Antibody variants against a bacterial 8-oxo-dGTP diphosphatase

The surface this antibody covers on bacterial 8-oxo-dGTP diphosphatase centers on a loop of glycine, tyrosine and charged residues, with neighboring loops, strands and an acidic stretch of helix. All structures and binding effects described here come from computation, and none has been measured at the bench.

Target sequence: MRSVRVSAAVIRDGDKILAAERGYGEYRGFWEFPGGKREEGESGEDAIIREIKEELGVTIETDGFIATIEHDYPDFHLIMDCYYAHVVEGVIKANEHMALRWISVDEIEGLEWLPADWKVLPFVREKAMHLEDSELNSEHIQKR

Starting antibody Fv: VH: QITLKESGPTLVKPTQTLTLTCTVSGFSLTEYAVHWIRQPPGKALEWLGVINSIGKPFYNAAFMSRLTITKDNSKNQVVLTMNNMDPVDTATYYCARSKQGHDSLAYWGQGTLVTVSS VL: DIQMTQSPSSLSASVGDRVTITCKASQDVRDGLAWYQQKPGKAPKLLIYDASSRHTGVPDRFSGSGYGTDFTFTISSLQPEDIATYFCQQLRGESITFGQGTKLEIK

This is the structural model for those sequences.
């Protein structure tokens, strides 16, 4: 089975994260964290910066690695490197997606997520729960 | 082996409702979307709509007031319903499945010609 | 909707000729473009996806190129069995749209 490597961005603005609804392909109507395929010789962070510029029209900076998510789709194996990020320049536009939503942690389960992106949600939820602890305690609690 | 086959009436009178069934084999409707496309004789292909793996339909705006796409996963069937047929709706109707999560359509049914006339 | 404009609408060529057909999208579709062959009375057949990738079993004489809005489809050496209508399809829009087609005839 062929493997596909992608990068995805959990873009934050305060306590909200950006979710995007796919507007084409097999997963039209499903929600995802925006991103795309890595090119040969490209780091995961460089890939996500490039992809977000194309898809959303903005420049982001990454704010740390979240996890590598693996998922078996019917025709390929997905390897998805996920990063926190924030916008440093521009105004977000839906260049490829059918819809964009800024959502709180409480709204996450109200969306129909792609299977791989669903696996990211526990990490996002855990980070939100421990933000206060990180200011009072050491930040060496594992990241996955 | 992936197959799709359209079935239903080949002659419909103006104002009547067309119902076509696409029967699929070799893949699961819970994992793949199925598209409906038509082609008037001698003219370009027209995309009508799609129903995704979780059963949400999306329609071409030009047709959406007259279209309903539904499916029955257990019967491997996708159903197109098009209301208020007119002679200009005479076309070959196809169902199709895409390749690997793209909207490129790698698997097509043979098509069924539907003639709308008195 | 993203509109697809093909050129030419028809052409006639000899066996062995190089044939080129172009497709222009009204909006940037990056590499999201497919090419199809349709013979009379038959369903369309996918030839090229993602602008330049050949679908399984498609002969090497068929190729595609382009990015953004301008795309080219080429038959490097025309064969008798290549009589057909050829058309493009964009892969990035909410609605799928097709080019109007190019009818290819052999002299």
């Amino acid at each position: 089975m062929r493997s596909v490597r992608v990068s995805a961005a959990v873009i934050r603005d305060g306590d909200k994260i950006l979710a995007a609804e796919r507007g084409y392909g097999e997963y039209r109507g499903f929600w995802e964290f925006p991103g795309g395929k890595r090119e040969e010789g490209e780091s995961g962070e460089d890939a996500i910066i490039r992809e977000i510029k194309e898809e959303l029209g903005v420049t982001i900076e990454t704010d740390g690695f979240i996890a590598t998510i693996e998922h078996d789709y019917p025709d390929f194996h997905l390897i998805m490197d996920c990063y926190y990020a924030h916008v440093v320049e521009g105004v977000i536009k839906a260049n490829e997606h059918m819809a964009l939503r800024w959502i709180s942690v409480d709204e996450i389960e109200g969306l129909e997520w792609l299977p791989a992106d669903w696996k990211v949600l526990p990490f996002v939820r855990e980070k939100a729960m421990h933000l206060e602890d990180s200011e009072l305690n050491s930040e060496h609690i594992q990241k996955r | 082996q992936i197959t799709l086959k359209e079935s239903g009436p080949t002659l419909v009178k103006p104002t009547q409702t067309l119902t076509l069934t696409c029967t699929v084999s070799g893949f699961s409707l819970t994992e793949y979307a199925v598209h409906w496309i038509r082609q008037p004789p001698g003219k370009a292909l027209e995309w009508l709509g799609v129903i995704n793996s979780i059963g949400k339909p999306f329609y071409n705006a030009a047709f959406m007031s007259r279209l309903t796409i539904t499916k029955d996963n257990s019967k491997n069937q996708v159903v197109l319903t098009m209301n208020n047929m007119d002679p200009v709706d005479t076309a070959t109707y196809y169902c199709a499945r895409s390749k690997q999560g793209h909207d490129s359509l790698a698997y097509w049914g043979q098509g069924t010609l539907v003639t709308v006339s008195s | 909707d993203i509109q697809m404009t093909q050129s030419p609408s028809s052409l006639s060529a000899s066996v062995g000729d190089r044939v080129t057909i172009t497709c222009k999208a009204s909006q940037d579709v990056r590499d999201g473009l497919a090419w199809y062959q349709q013979k009379p009375g038959k369903a369309p057949k996918l030839l090229i996806y993602d602008a330049s990738s050949r679908h399984t079993g498609v002969p090497d004489r068929f190729s595609g190129s382009g990015y953004g809005t301008d795309f080219t489809f080429t038959i490097s050496s025309l064969q008798p069995e290549d009589i057909a209508t050829y058309f493009c399809q964009q892969l990035r829009g909410e609605s799928i749209t097709f080019g109007q087609g190019t009818k290819l005839e052999i002299k």

HC and LC mark the antibody's heavy and light chains, each numbered sequentially rather than by an antibody scheme. At the start, the HC loops meet target G25, E26 and R28 and extend to target P74 and D75, while LC R30 forms salt bridges with target E51, E54 and E96.

The first mutant changes E to R at position 94 of the LC, in CDR-L3, and outperforms the starting design in silico. The glutamate hydrogen bonds to target R28 through its backbone. Arginine keeps that bond, adds hydrogen bonds to the backbone of target A94 and H97, and rests against target M98. Its long side chain can donate hydrogen bonds to carbonyl oxygens, which glutamate cannot, and this probably explains the gain. The mutation is carried forward.

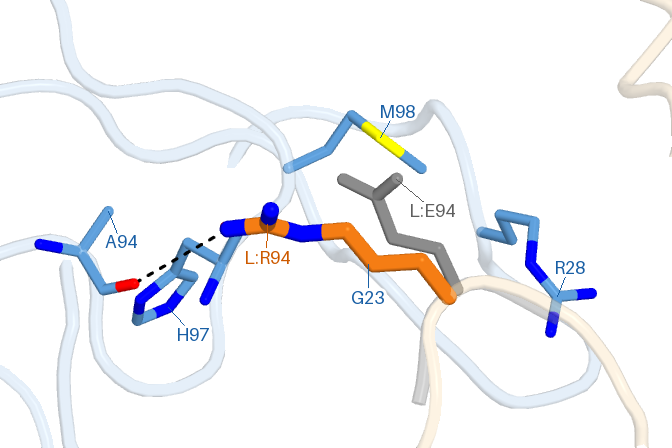
E to R at LC position 94, with the old side chain gray, the new one orange, and target G23, R28, A94, H97 and M98 blue. Only one of the repeated predictions is pictured each time, with dashes for its possible hydrogen bonds; the text follows the consensus of the predictions, so the two can differ.

With F to L at position 58 of the HC, in CDR-H2, the mutant underperforms the best design so far by a wide margin in silico. The phenylalanine lies against target R28, G29 and M98. The leucine mutant cannot be placed reliably on the target, so its contacts are unknown, but a branched side chain may be a poor substitute for the broad, flat ring. Phenylalanine stays.

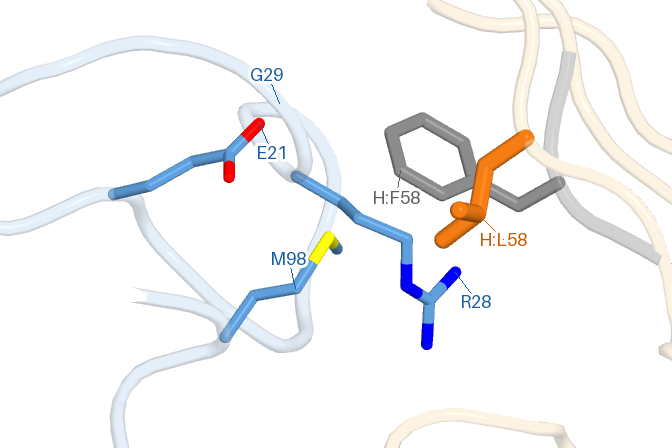
F to L at HC position 58, beside target E21, R28, G29 and M98.

In the same loop, S to K at position 53 of the HC outperforms the best design so far in silico. Serine only grazes target F30, whereas lysine settles against it, presumably using its long hydrocarbon stem. Contacts with target E26 also shift, including a new hydrogen bond from HC S98, so the benefit may depend on the surrounding residues. Lysine is kept.

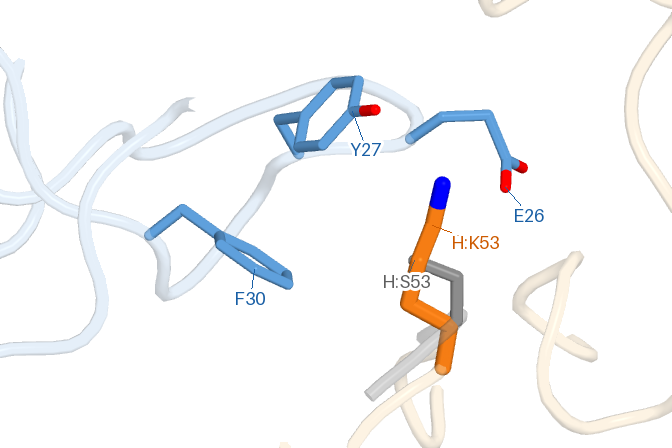
S to K at HC position 53, near target E26, Y27 and F30.

Changing Q to L at position 100 of the HC, in CDR-H3, gives a mutant that underperforms in silico. Glutamine contacts target P74, and leucine reaches both P74 and D75. Although some contacts form elsewhere, target E26 loses its hydrogen bonds to HC S98 and the backbone of HC A33. The cost may lie in that rearrangement, and glutamine is retained.

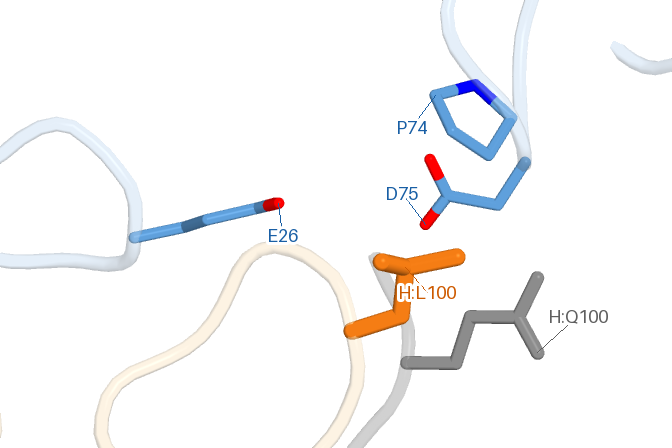
Q to L at HC position 100, with target E26, P74 and D75.

The mutant with D to Y at position 103 of the HC, also in CDR-H3, underperforms severely in silico. Aspartate sits against target G25 and hydrogen bonds to the backbone of target E26. No dependable complex emerges with tyrosine. A small carboxylate plausibly fits this close approach to the target's backbone where a bulky ring does not. Aspartate remains.

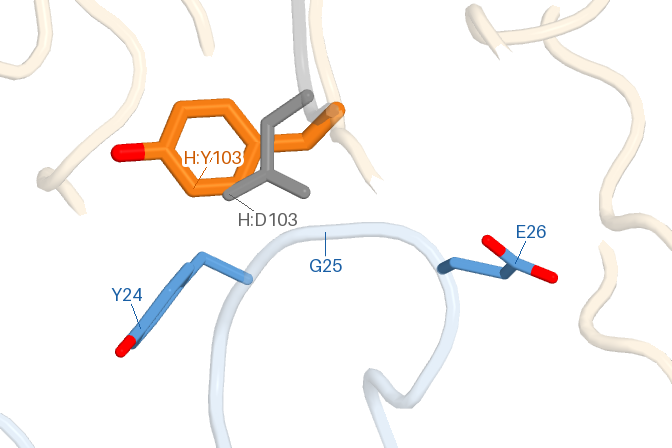
D to Y at HC position 103, alongside target Y24, G25 and E26.

Next, Q to K at position 100 of the HC underperforms the best design so far in silico. Lysine contacts target P74 as glutamine does, without gaining a salt bridge to nearby target D75. Target E26 acquires other partners but again loses its hydrogen bonds to HC A33 and HC S98, suggesting a cause shared with the leucine mutant. The mutation is dropped.

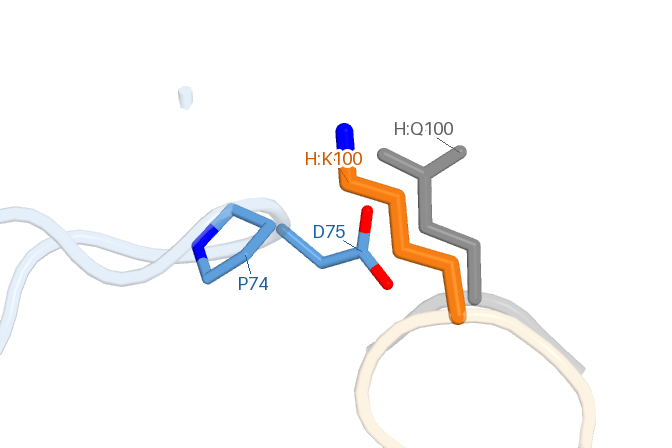
Q to K at HC position 100, near target P74 and D75.

A double mutant combines S to R at position 98 of the HC, in CDR-H3, with L to Q at position 91 of the LC, in CDR-L3. In silico, it underperforms heavily. The serine hydrogen bonds to target E26, and the leucine just brushes target Y24. Arginine might be too large for the space beside target E26 despite its complementary charge, but the mutant's placement is uncertain and neither mutation can be blamed alone. Both are discarded.

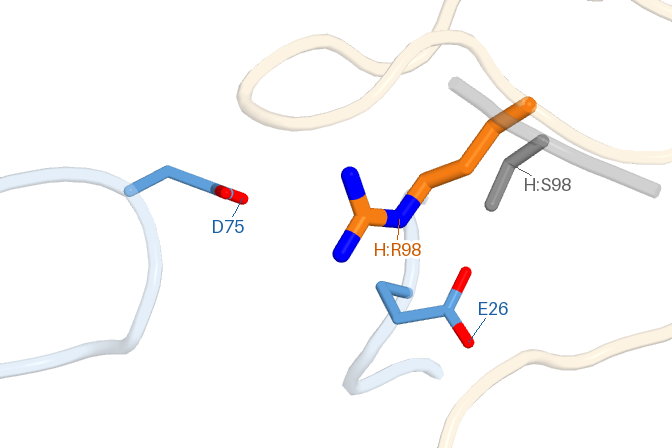
S to R at HC position 98, with target E26 and D75.

Another double mutant, S to L at position 98 and K to N at position 99 of the HC, outperforms the best design so far in silico. Leucine gives up serine's hydrogen bond but lies against target G25 as well as E26. Neither lysine nor asparagine at HC position 99 holds a steady target contact here. A closer fit to the target loop may outweigh the lost bond, although the two mutations' effects cannot be separated. Both are carried forward.

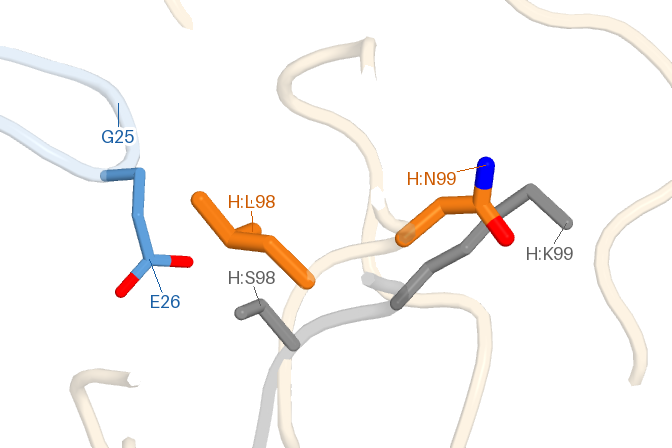
S to L at HC position 98 and K to N at HC position 99, beside target G25 and E26.

Reverting K to S at position 53 of the HC leaves performance about level in silico. Lysine by now hydrogen bonds to target Y27 and leans on both Y27 and F30, while serine scarcely reaches F30. New contacts from HC E31 and HC Y32 to the target's P74 and D75 loop may compensate. Lysine stays, though it appears dispensable in this background.

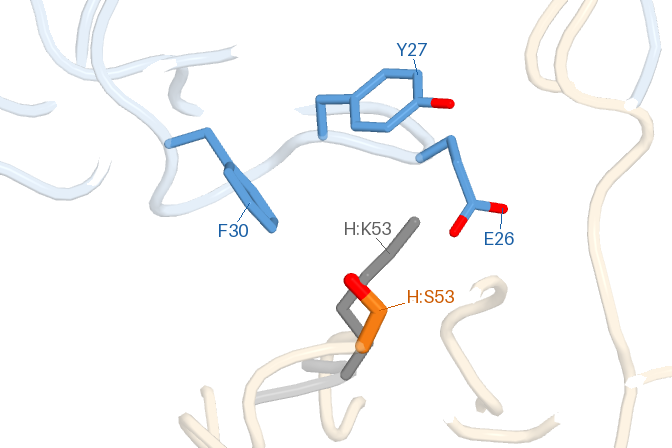
K to S at HC position 53, with target E26, Y27 and F30.

In CDR-H1, A to G at position 33 of the HC roughly matches the best design so far in silico. Both residues hydrogen bond to target E26 through the backbone, which probably explains why removing the methyl group matters little. Alanine is retained.

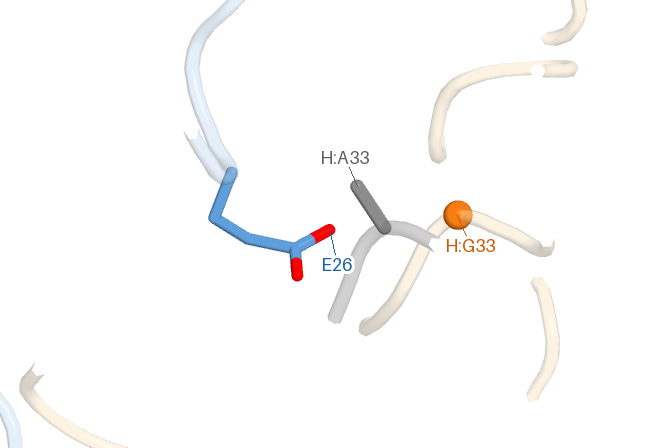
A to G at HC position 33, next to target E26.

Made in the current background, Q to L at position 100 of the HC performs on a par with the best design so far in silico. Glutamine now contacts target P74 and D75, and leucine only P74. This time the HC A33 bond to target E26 survives and there is no HC S98 bond to lose, which may be why the earlier penalty disappears. Glutamine stays.

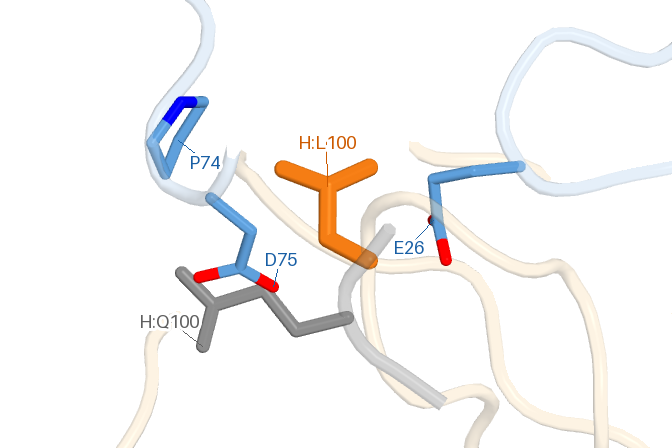
Q to L at HC position 100, beside target E26, P74 and D75.

Pairing K to S at position 53 of the HC with L to N at position 91 of the LC makes little difference in silico. Serine again forfeits the hydrogen bond to target Y27, perhaps offset by a new one from HC Y32 to target D75. Asparagine, like leucine, only skims target Y24. Neither mutation is adopted.

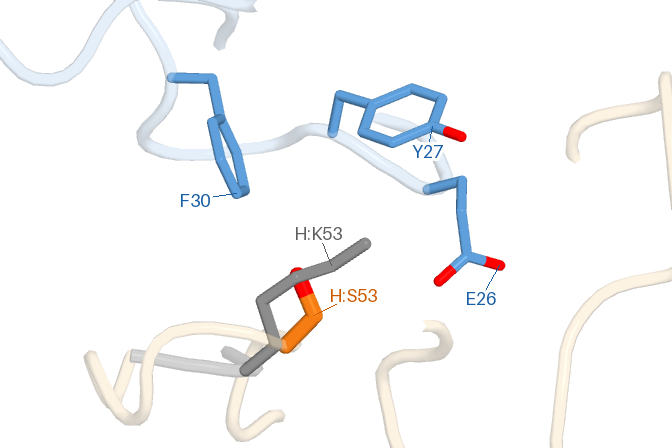
K to S at HC position 53, near target E26, Y27 and F30.

With G to F at position 101 of the HC, in CDR-H3, the mutant outperforms the best design so far in silico. Glycine offers only a backbone hydrogen bond to target R2. Phenylalanine instead nestles against target R2, V4 and F76, and covering this largely nonpolar patch is the likely benefit. HC Y32 also trades its contact with target E26 for contacts with target P74 and D75. The mutation is kept.

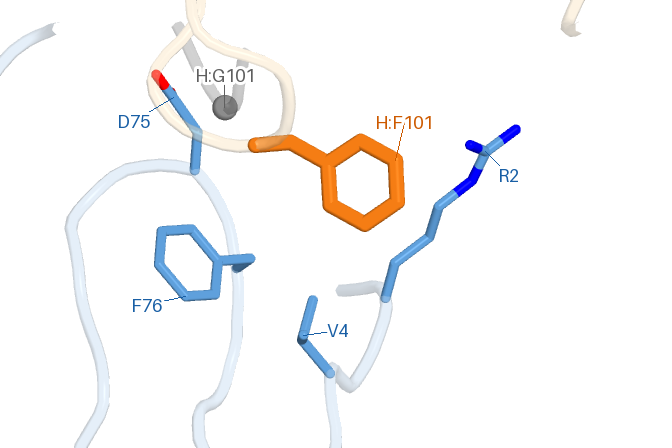
G to F at HC position 101, with target R2, V4, D75 and F76.

Changing Y to A at position 32 of the HC, in CDR-H1, yields a mutant that underperforms in silico. Tyrosine lies over target P74 and D75 and hydrogen bonds to D75, whereas alanine makes only glancing contact with target E26. The salt bridge from HC R97 to target D75 also disappears, so the ring may help organize its neighbors. Tyrosine remains.

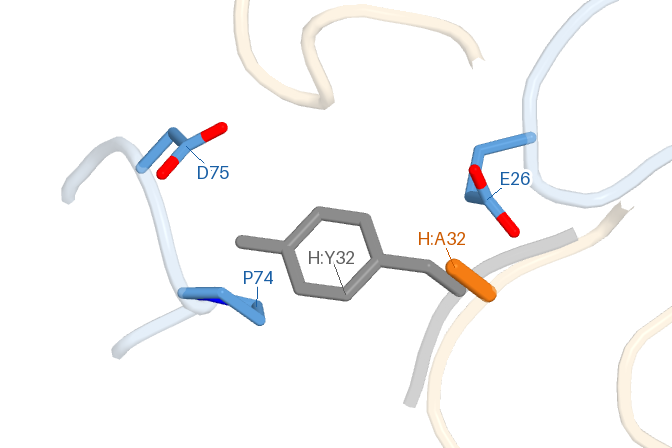
Y to A at HC position 32, alongside target E26, P74 and D75.

The best design overall carries E to R at LC position 94 and, in the HC, S to K at position 53, S to L at position 98, K to N at position 99 and G to F at position 101. It far outperforms the starting design in silico, and its interface is predicted with confidence.

Final antibody Fv: VH: QITLKESGPTLVKPTQTLTLTCTVSGFSLTEYAVHWIRQPPGKALEWLGVINKIGKPFYNAAFMSRLTITKDNSKNQVVLTMNNMDPVDTATYYCARLNQFHDSLAYWGQGTLVTVSS VL: DIQMTQSPSSLSASVGDRVTITCKASQDVRDGLAWYQQKPGKAPKLLIYDASSRHTGVPDRFSGSGYGTDFTFTISSLQPEDIATYFCQQLRGRSITFGQGTKLEIK

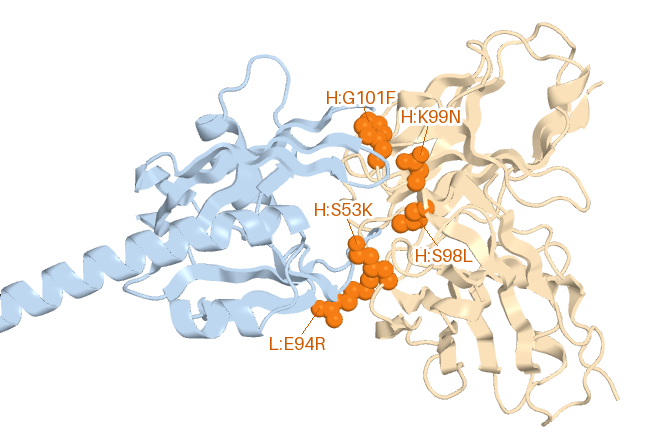
The whole final complex, with the target pale blue, the antibody pale orange and the side chains that differ from the start as orange spheres.

The predictions favor a binder that closely follows the target loop from Y24 to G29. That means an aromatic ring at HC position 58 over target R28, G29 and M98, a compact aspartate at HC position 103, and a backbone hydrogen bond from HC position 33, where alanine or glycine serves. Leucine at HC position 98 is favored together with asparagine at HC position 99. Around this core, they favor arginine at LC position 94 to reach the target backbone, phenylalanine at HC position 101 on the patch around target V4 and F76, and tyrosine at HC position 32 against target P74 and D75. LC R30 pairs with the target's acidic helix, though no mutant tests its importance.

Lysine at HC position 53 helps in one background and is optional later, and neither leucine nor lysine improves on glutamine at HC position 100. The predictions argue against removing the rings at HC positions 32 and 58, placing a bulky ring at HC position 103, or combining arginine at HC position 98 with glutamine at LC position 91.